# Substitutions in a helical minibinder against a MarR-family regulator

The starting design was a 63-residue minibinder with two helices, modelled against a MarR-family DNA-binding transcriptional regulator from Eubacteriales.

Target sequence: MLNSFDILINGHQFKKLYEREYDWVMKKYNLKKIEIEILYFISQCGEHNTAKDIAQIQYISKAHISNSIEDLSHKKYISVIGDSTDRRYMHLNVTESASPVIEDIEKVREHLLDILFHNITEEESELMIRISKKIVDNISEELK

Starting binder: SDEKAIQAFIEFLADFLGGAKKIQDKKESSPDPDSPEVRREAVRLAREAFLDHLVKFSERLSQ

Modelled complex:
């Protein structure tokens, strides 16, 4: 049975693992951890690509978002697009210059996924999906 | 506490399921949802959503 201490320790241990695995990317491109997270999110998010969207989804302060967007734009990894009276609503897109950075981020993500799911089969992951759906369905049925 | 552990587990399940459901959104005109390829992609998306959850969870712990 999981308890709060085990979950809290695992969260801190994952943070240590995450920072260790991304260290070479951070050094290679002179990027902070938060900037890597923002850049990758922009590369994946499609139409939810404004600074306001990022701050809400990633639980990042307005100051950190603003500083990160400024640095990424200065390095030419993102472009800021659109007419907006509020900078938080301007759209952000990755540039072709970001392609090598995103590729390296994807390598680290793949490695992290391999570590996390090393002894977990696809069948076990499918079981987790099915269990999750059953729980959601039970809640929905009860609320009818 | 145990309440926080239960909440984290529920959020994990929700994100894991949410990742898997993305395959349905992408494959509106797709072939059989039970095909090995579709199921494997759903697992991939669920695992990526789990990783994203761990990143968010670890950041909340270090606020």
């Amino acid at each position: 049975m999981l308890n709060s201490f085990d979950i809290l320790i695992n969260g801190h241990q994952f943070k240590k693992l995450y920072e260790r695995e991304y260290d070479w990317v951070m050094k290679k491109y002179n990027l902070k951890k938060i900037e890597i997270e923002i850049l990758y999110f922009i590369s994946q998010c499609g139409e939810h690509n404004t600074a306001k969207d990022i701050a809400q989804i990633q639980y990042i302060s307005k100051a950190h978002i603003s500083n990160s967007i400024e640095d990424l734009s200065h390095k030419k990894y993102i472009s800021v697009i659109g007419d907006s009276t509020d900078r938080r609503y301007m759209h952000l897109n990755v540039t072709e210059s970001a392609s090598p950075v995103i590729e390296d981020i994807e390598k680290v993500r793949e490695h992290l996924l391999d570590i996390l799911f090393h002894n977990i089969t696809e069948e076990e992951s499918e079981l987790m999906i099915r269990i999750s759906k059953k729980i959601v369905d039970n809640i929905s049925e009860e609320l009818k | 506490s145990d309440e926080k552990a239960i909440q984290a587990f529920i959020e994990f399940l929700a994100d894991f399921l949410g990742g898997a459901k993305k395959i349905q959104d992408k494959k509106e005109s797709s072939p059989d949802p039970d095909s090995p390829e579709v199921r494997r992609e759903a697992v991939r998306l669920a695992r990526e959503a789990f990783l994203d959850h761990l990143v968010k969870f670890s950041e909340r712990l270090s606020q």

The binder's first helix laid Leu13, Phe16, Leu17 and Ala20 along the target helix spanning Met128 to Val136. On the second, Phe50, Leu51, Leu54 and Val55 covered a hydrophobic patch that included target Phe14, Leu116 and Phe117, while Arg47 hydrogen-bonded to target Ser125 and the backbone of Ile120 and Thr121.

All structures and binding changes came from computer prediction, not laboratory measurement. Each round applied substitutions to the baseline, the best binder up to that point.

## Round 1: histidine in place of Phe16, valine in place of Phe50, methionine in place of Leu54

Phe16 had packed against target Met128 and Ile129, Phe50 against Leu116 and Phe117, and Leu54 against Phe14 and Leu116. The variant showed essentially unchanged predicted binding and was not kept. His16 retained only target Met128 and Val50 only Phe117, while Met54 kept both partners. The aromatic rings therefore appeared dispensable, at least in this combination.

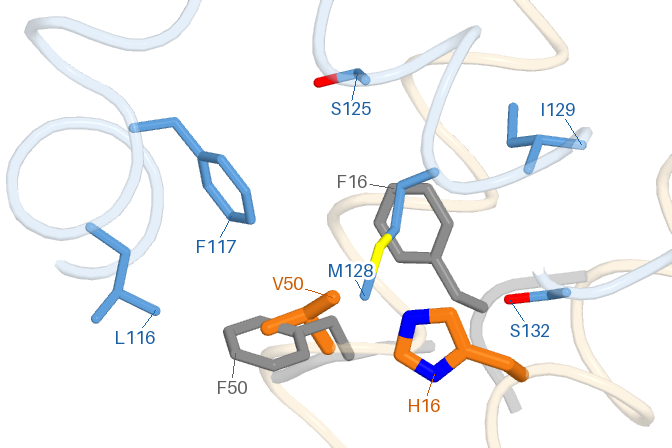
Histidine in place of Phe16 and valine in place of Phe50 near target Leu116, Phe117, Met128 and Ile129, with old side chains gray, new ones orange and target residues blue. In every panel, a dashed line is a polar contact in that particular model; the description keeps to bonds found in a majority of the models.

## Round 2: glutamate in place of Asp2, leucine in place of Gln24

Asp2 had grazed target Ser4, and Gln24 had no stable contact. Swapped into the baseline, the pair greatly boosted predicted binding and was carried forward. Glu2 packed against target Ser4, and Leu24 against Ile129, Arg130 and Lys133. Leucine plausibly extended the hydrophobic interface, since arginine and lysine offer nonpolar stems, but neither substitution was tested alone.

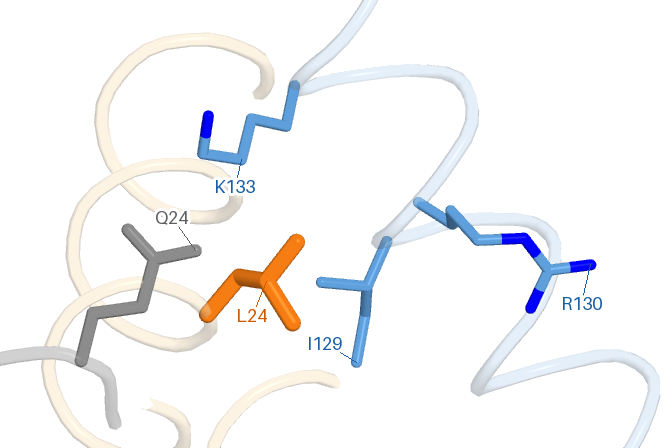
Leucine in place of Gln24 beside target Ile129, Arg130 and Lys133, with the old binder superimposed on the new pose.

## Round 3: alanine in place of Ser29

Ser29 lay outside the interface. Relative to the baseline, predicted affinity was neither raised nor lowered, and serine stayed. Ala29 also made no lasting contact.

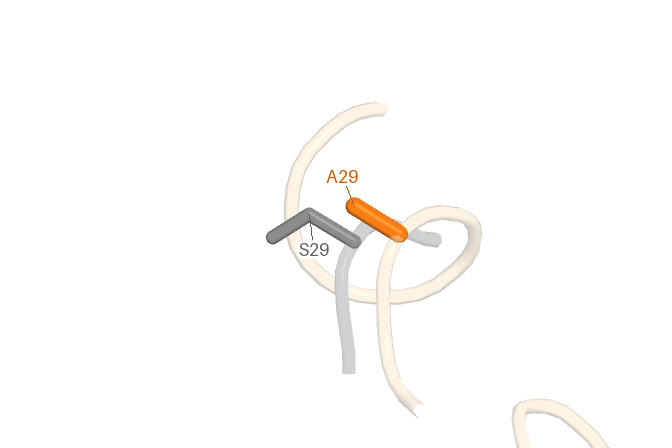
Alanine in place of Ser29, with no target residue near enough to draw.

## Round 4: arginine in place of Leu17, serine in place of Asp25

Leu17 had packed against target Ser132, Ile135 and Val136, and Asp25 had brushed Lys133. Carrying both substitutions, the binder was severely impaired in predicted binding, and they were discarded. Arg17 left the leucine's partners and lay against the like charge of target Lys133, while Ser25 made no steady contact. Lost packing and repulsion were likely causes, although the serine may have contributed.

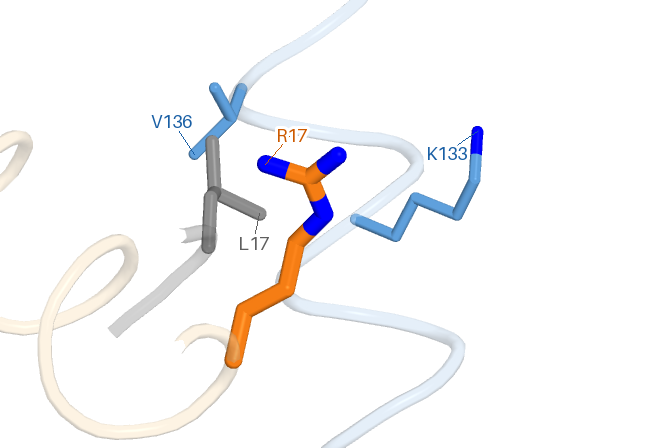
Arginine in place of Leu17 near target Lys133 and Val136, with the old binder superimposed on the new pose.

## Round 5: glutamine in place of Leu54

Leu54 had bridged target Phe14 and Leu116. Glutamine seemed to diminish predicted affinity and was rejected. Gln54 touched only target Phe14. Because methionine had been tolerated in round 1, the site probably required nonpolar character more than leucine's exact shape; an amide is costly to bury without hydrogen-bond partners.

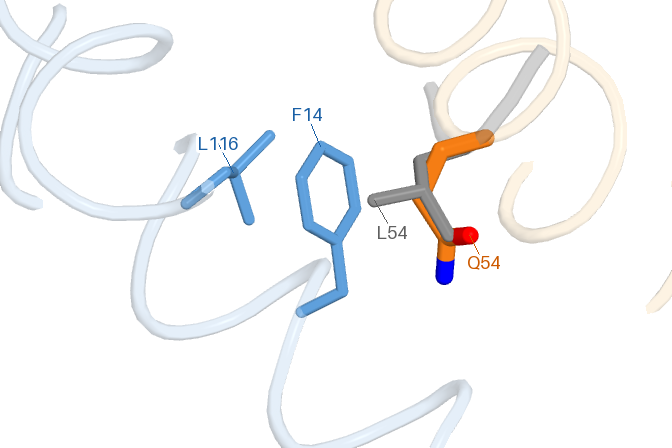
Glutamine in place of Leu54 beside target Phe14 and Leu116.

## Round 6: isoleucine in place of Leu24

Leu24 had rested on target Ile129, Arg130 and Lys133. The predicted consequence of isoleucine was preserved binding, and the baseline stood. Ile24 met the same residues, suggesting that either branched hydrocarbon suited this surface.

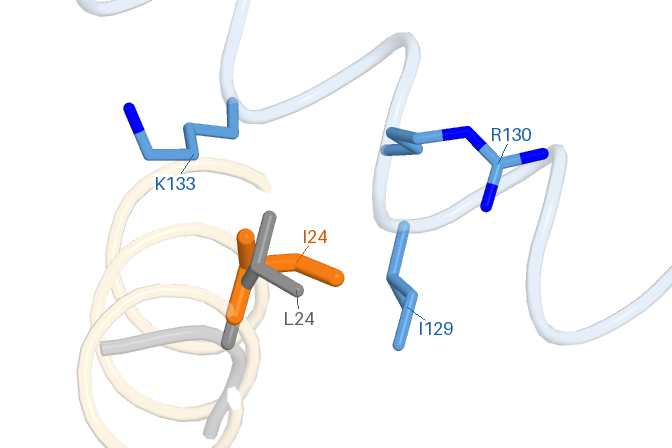
Isoleucine in place of Leu24 beside target Ile129, Arg130 and Lys133.

## Round 7: glutamate in place of Leu17, histidine in place of Val43 and Leu61

Leu17 had contacted target Ser132, Ile135 and Val136; Val43, Glu122, Ser125 and Glu126; and Leu61, Gly11. The variant showed sharply reduced predicted binding and was dropped. The model could not place it reliably, so no new contacts could be assigned. Making these nonpolar positions polar probably disrupted packing, but no single substitution could be blamed.

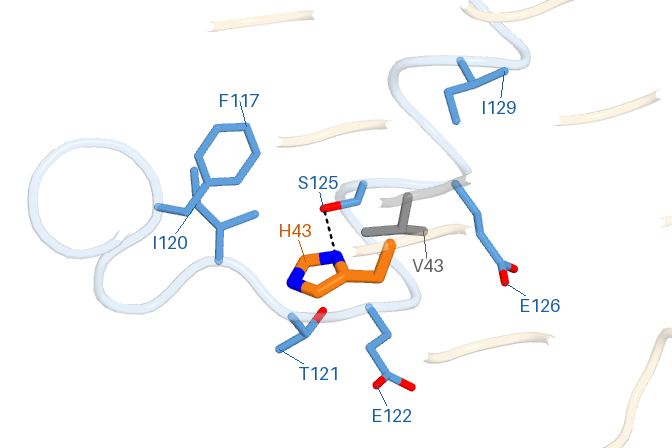
Histidine in place of Val43, with target Phe117, Glu122, Ser125, Glu126 and Ile129 among the residues drawn.

## Round 8: lysine in place of Gly19

Gly19 had no steady target contact. Introduced into the baseline, lysine boosted predicted binding and was adopted. Lys19 made no stable contact either, but binder Lys21 gained a salt bridge to target Asp137 and packed against Lys133 despite their like charges, while some packing elsewhere lapsed. Lysine favors helices more than glycine does, so it may have acted indirectly by steadying the first helix.

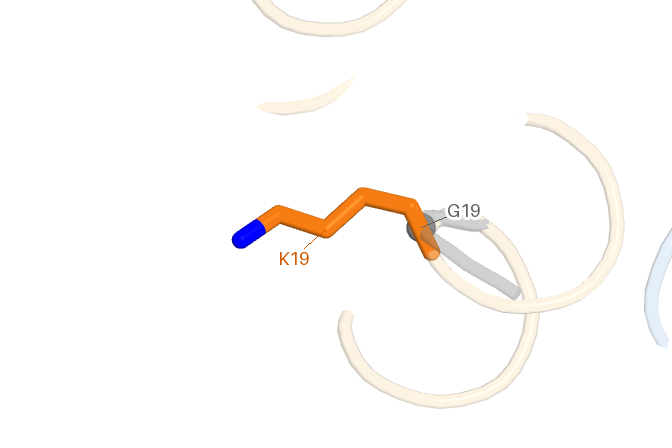
Lysine in place of Gly19, with no target residue near enough to draw.

## Round 9: lysine in place of Arg60

Arg60 had lightly touched target Gln58 and Tyr59. Modelled affinity with lysine was neither higher nor lower, so arginine remained. Lys60 packed against target Tyr59, and the two long, positive side chains appeared interchangeable.

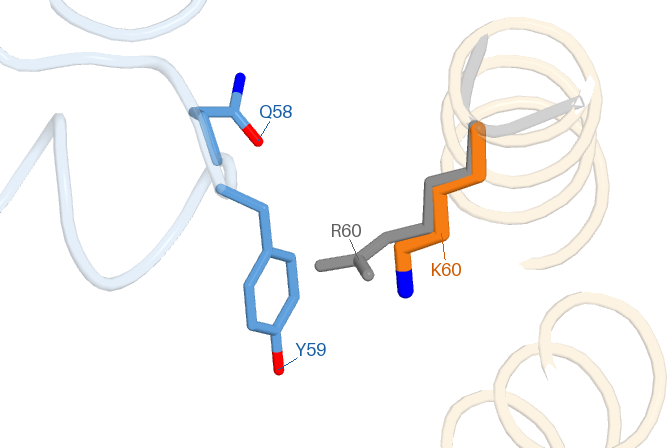
Lysine in place of Arg60 near target Gln58 and Tyr59.

## Round 10: arginine in place of Lys21, asparagine in place of Leu54

Lys21 had paired with target Asp137 and packed against Lys133 and Val136, while Leu54 spanned Phe14 and Leu116. With these substitutions the binder was heavily impaired in predicted binding, and neither was kept. Arg21 retained only target Val136, Asn54 only Phe14, and binder Asp25 lost a salt bridge to target Lys133. Asparagine probably suffered as glutamine had in round 5, and the lost salt bridges may have added to the cost.

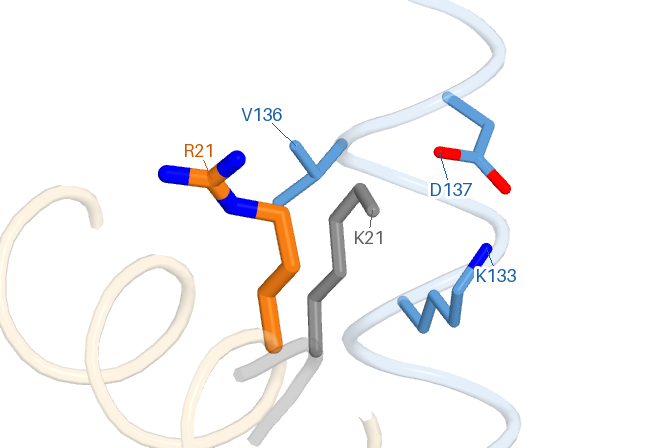
Arginine in place of Lys21 near target Lys133, Val136 and Asp137.

## Round 11: methionine in place of Ala14, isoleucine in place of Lys56, lysine in place of Arg60

Ala14 had no steady contact, Lys56 had packed against target Tyr59, and Arg60 had grazed Gln58 and Tyr59. The combination seemed to enhance predicted affinity and became the baseline. Met14 just reached target Ile139, Ile56 packed against Tyr59, and Lys60 skimmed that tyrosine. Since Lys60 alone had been neutral, the added hydrophobic side chains were the likelier contributors, although the small contact changes explained little.

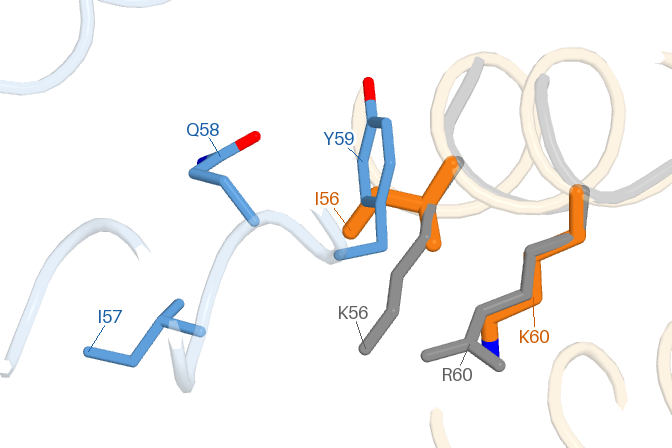
Isoleucine in place of Lys56 and lysine in place of Arg60 near target Ile57, Gln58 and Tyr59.

## Round 12: threonine in place of Gly18, alanine in place of Glu41, valine in place of Glu48

Gly18 had brushed target Val136, Glu48 had brushed Arg109 and Leu113, and Glu41 lay clear. The computed consequence was preserved binding, and the baseline stood. Thr18 and Val48 remained marginal and Ala41 stayed clear. Binder Arg44 gained a salt bridge to target Glu110 as Leu51 lost Arg109, without net benefit.

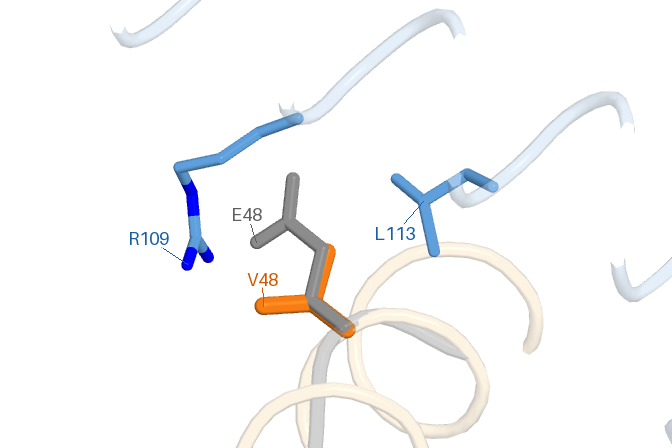
Valine in place of Glu48 near target Arg109 and Leu113.

## Round 13: valine in place of Ile23

Ile23 had no lasting target contact. The valine variant showed unchanged predicted binding and was set aside. Val23 likewise stayed outside the interface.

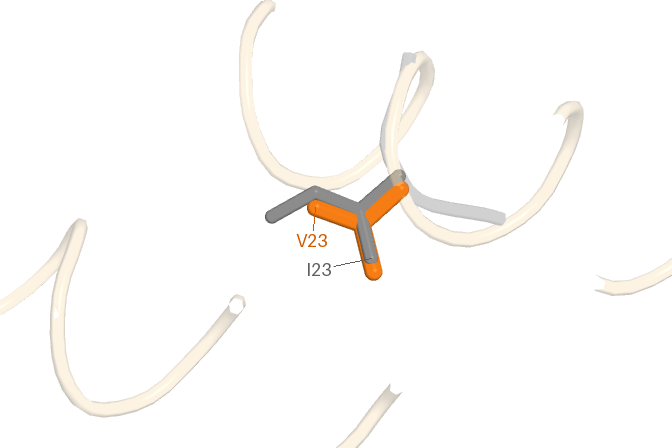
Valine in place of Ile23, with no target residue near enough to draw.

## Round 14: leucine in place of Ala8, glutamate in place of Asp25

Ala8 had no steady contact, whereas Asp25 formed a salt bridge with target Lys133. Swapped into the baseline, the pair did not alter predicted binding and was not retained. Leu8 found no partner and Glu25 only grazed target Lys133, suggesting that the bridge contributed little.

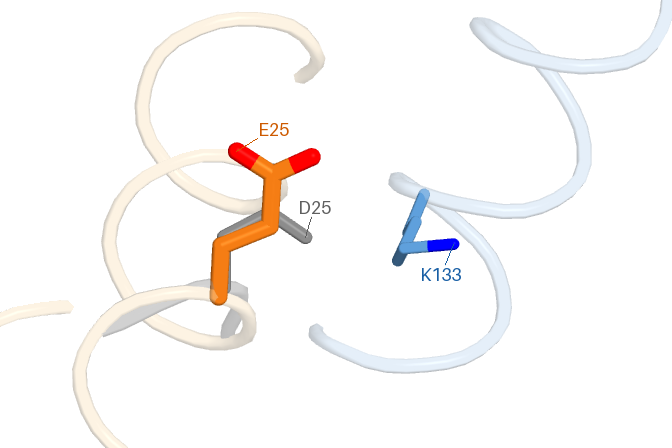
Glutamate in place of Asp25 near target Lys133.

## Round 15: tyrosine in place of Ile6, lysine in place of Arg44

Ile6 had packed against target Leu2 and Ser4, and Arg44 had no stable partner. Predicted affinity neither rose nor fell, leaving the baseline in place. Tyr6 merely brushed target Ile7 and Lys44 stayed clear, so the isoleucine's contacts appeared expendable.

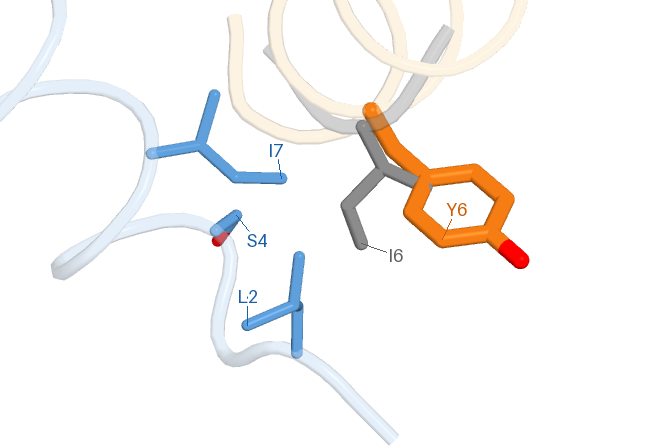
Tyrosine in place of Ile6 near target Leu2, Ser4 and Ile7.

## Round 16: glutamate in place of Asp25 and Lys26, valine in place of Glu48

Asp25 had paired with target Lys133, Lys26 lay clear, and Glu48 had skimmed Arg109 and Leu113. Carrying these substitutions, the binder was unchanged in predicted binding, and none was adopted. Glu25 and Val48 touched the same partners only lightly and Glu26 stayed clear, again suggesting tolerance at the interface's edge.

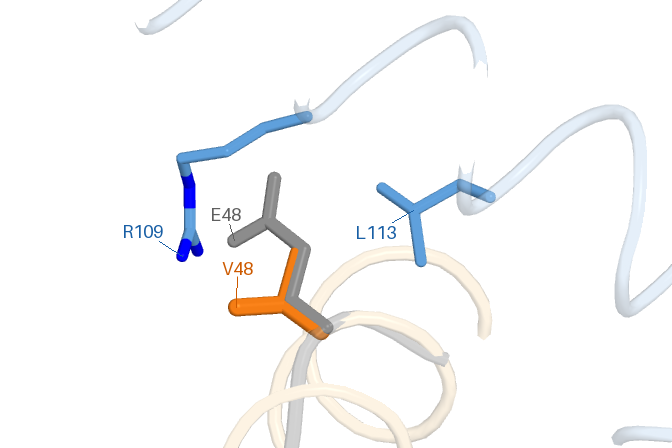
Valine in place of Glu48 near target Arg109 and Leu113.

## Round 17: tyrosine in place of Ile6, alanine in place of Ser62

Ile6 had rested on target Leu2 and Ser4, and Ser62 had hydrogen-bonded to Lys15. The pair seemed to leave predicted affinity intact and was not kept. Tyr6 hydrogen-bonded to the backbone of target Leu2 and Ser4 and packed against Ser4 and Ile7, while Ala62 simply packed against Lys15. These polar contacts either offset one another or mattered little.

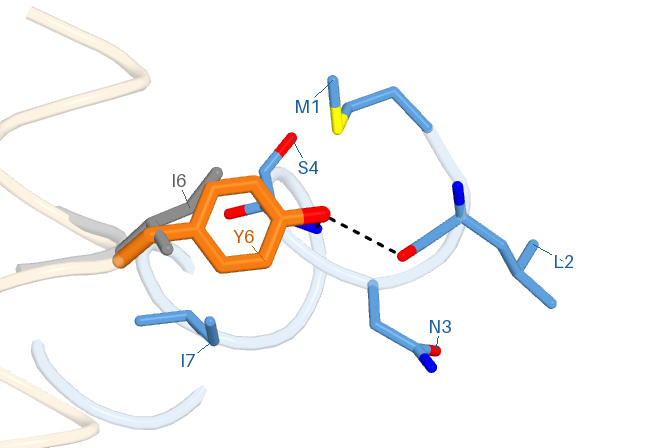
Tyrosine in place of Ile6 near target Met1, Leu2, Asn3, Ser4 and Ile7.

## Round 18: tyrosine in place of Ile6

Ile6, which contacted target Leu2 and Ser4, was here replaced alone. The predicted consequence was preserved binding, so isoleucine stayed. Tyr6 packed only against target Leu2. Its shifting contacts between rounds suggested that the target's N-terminus offered no defined pocket.

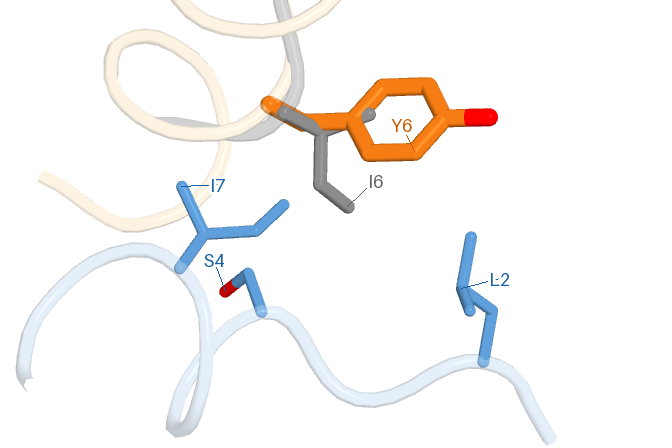
Tyrosine in place of Ile6 near target Leu2, Ser4 and Ile7.

## Round 19: tryptophan in place of Phe50, glutamate in place of Leu51, phenylalanine in place of Ile56

Phe50 had packed against target Phe117; Leu51 against Phe14, Arg109, Leu112, Leu113 and Leu116; and Ile56 against Tyr59. The variant showed greatly reduced predicted binding and was rejected. Trp50 additionally reached target Met128 and Phe56 kept Tyr59, but Glu51 lost Phe14 and Arg109 and sat among the leucines. Burying its charge was the most plausible cause, although the larger rings may also have contributed.

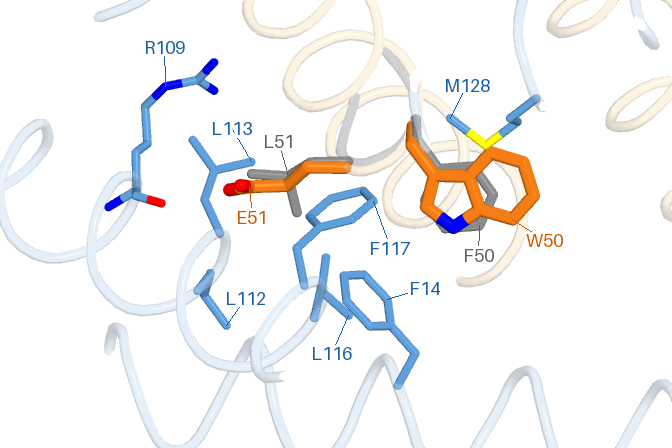
Glutamate in place of Leu51 and tryptophan in place of Phe50 near target Phe14, Arg109, Leu112, Leu113, Leu116, Phe117 and Met128.

## The final design and what the target favors

The best design was that of round 11, which accumulated Glu2, Met14, Lys19, Leu24, Ile56 and Lys60. Its interface was modelled confidently, and its predicted binding far exceeded that of the start.

Final binder: SEEKAIQAFIEFLMDFLGKAKKILDKKESSPDPDSPEVRREAVRLAREAFLDHLVIFSEKLSQ

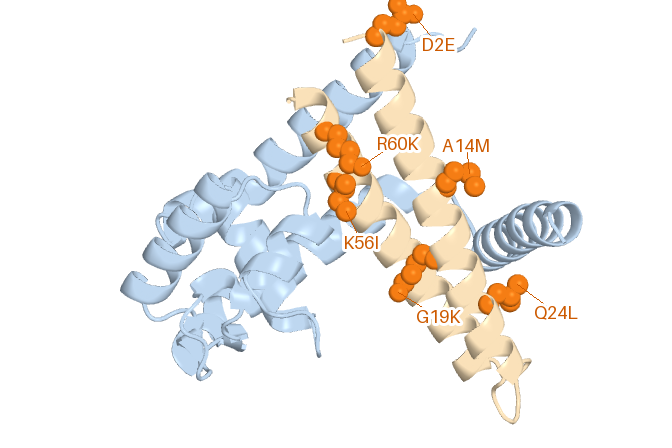
The final complex, with the target pale blue, the binder pale orange and side chains differing from the start as orange spheres.

The predictions favored hydrophobic side chains on both binder helices: leucine at 51 and leucine or methionine at 54 over target Phe14 and Leu116, leucine at 17 against Ser132 and Ile135, and leucine or isoleucine at 24 against Ile129, Arg130 and Lys133. They also favored helix-forming lysine over glycine at 19 and, jointly, methionine at 14 with isoleucine at 56.

Binder Arg47's hydrogen bonds and the salt bridges from Arg39, Asp52 and Glu59 to target Glu126, Arg109 and Lys33 persisted but were never tested. Peripheral binder positions such as 6, 25 and 48 tolerated change without predicted gain. The features to avoid were an amide at 54, shown most directly, and charge at 17 or 51, which appeared only in combined variants that all lost heavily in predicted binding.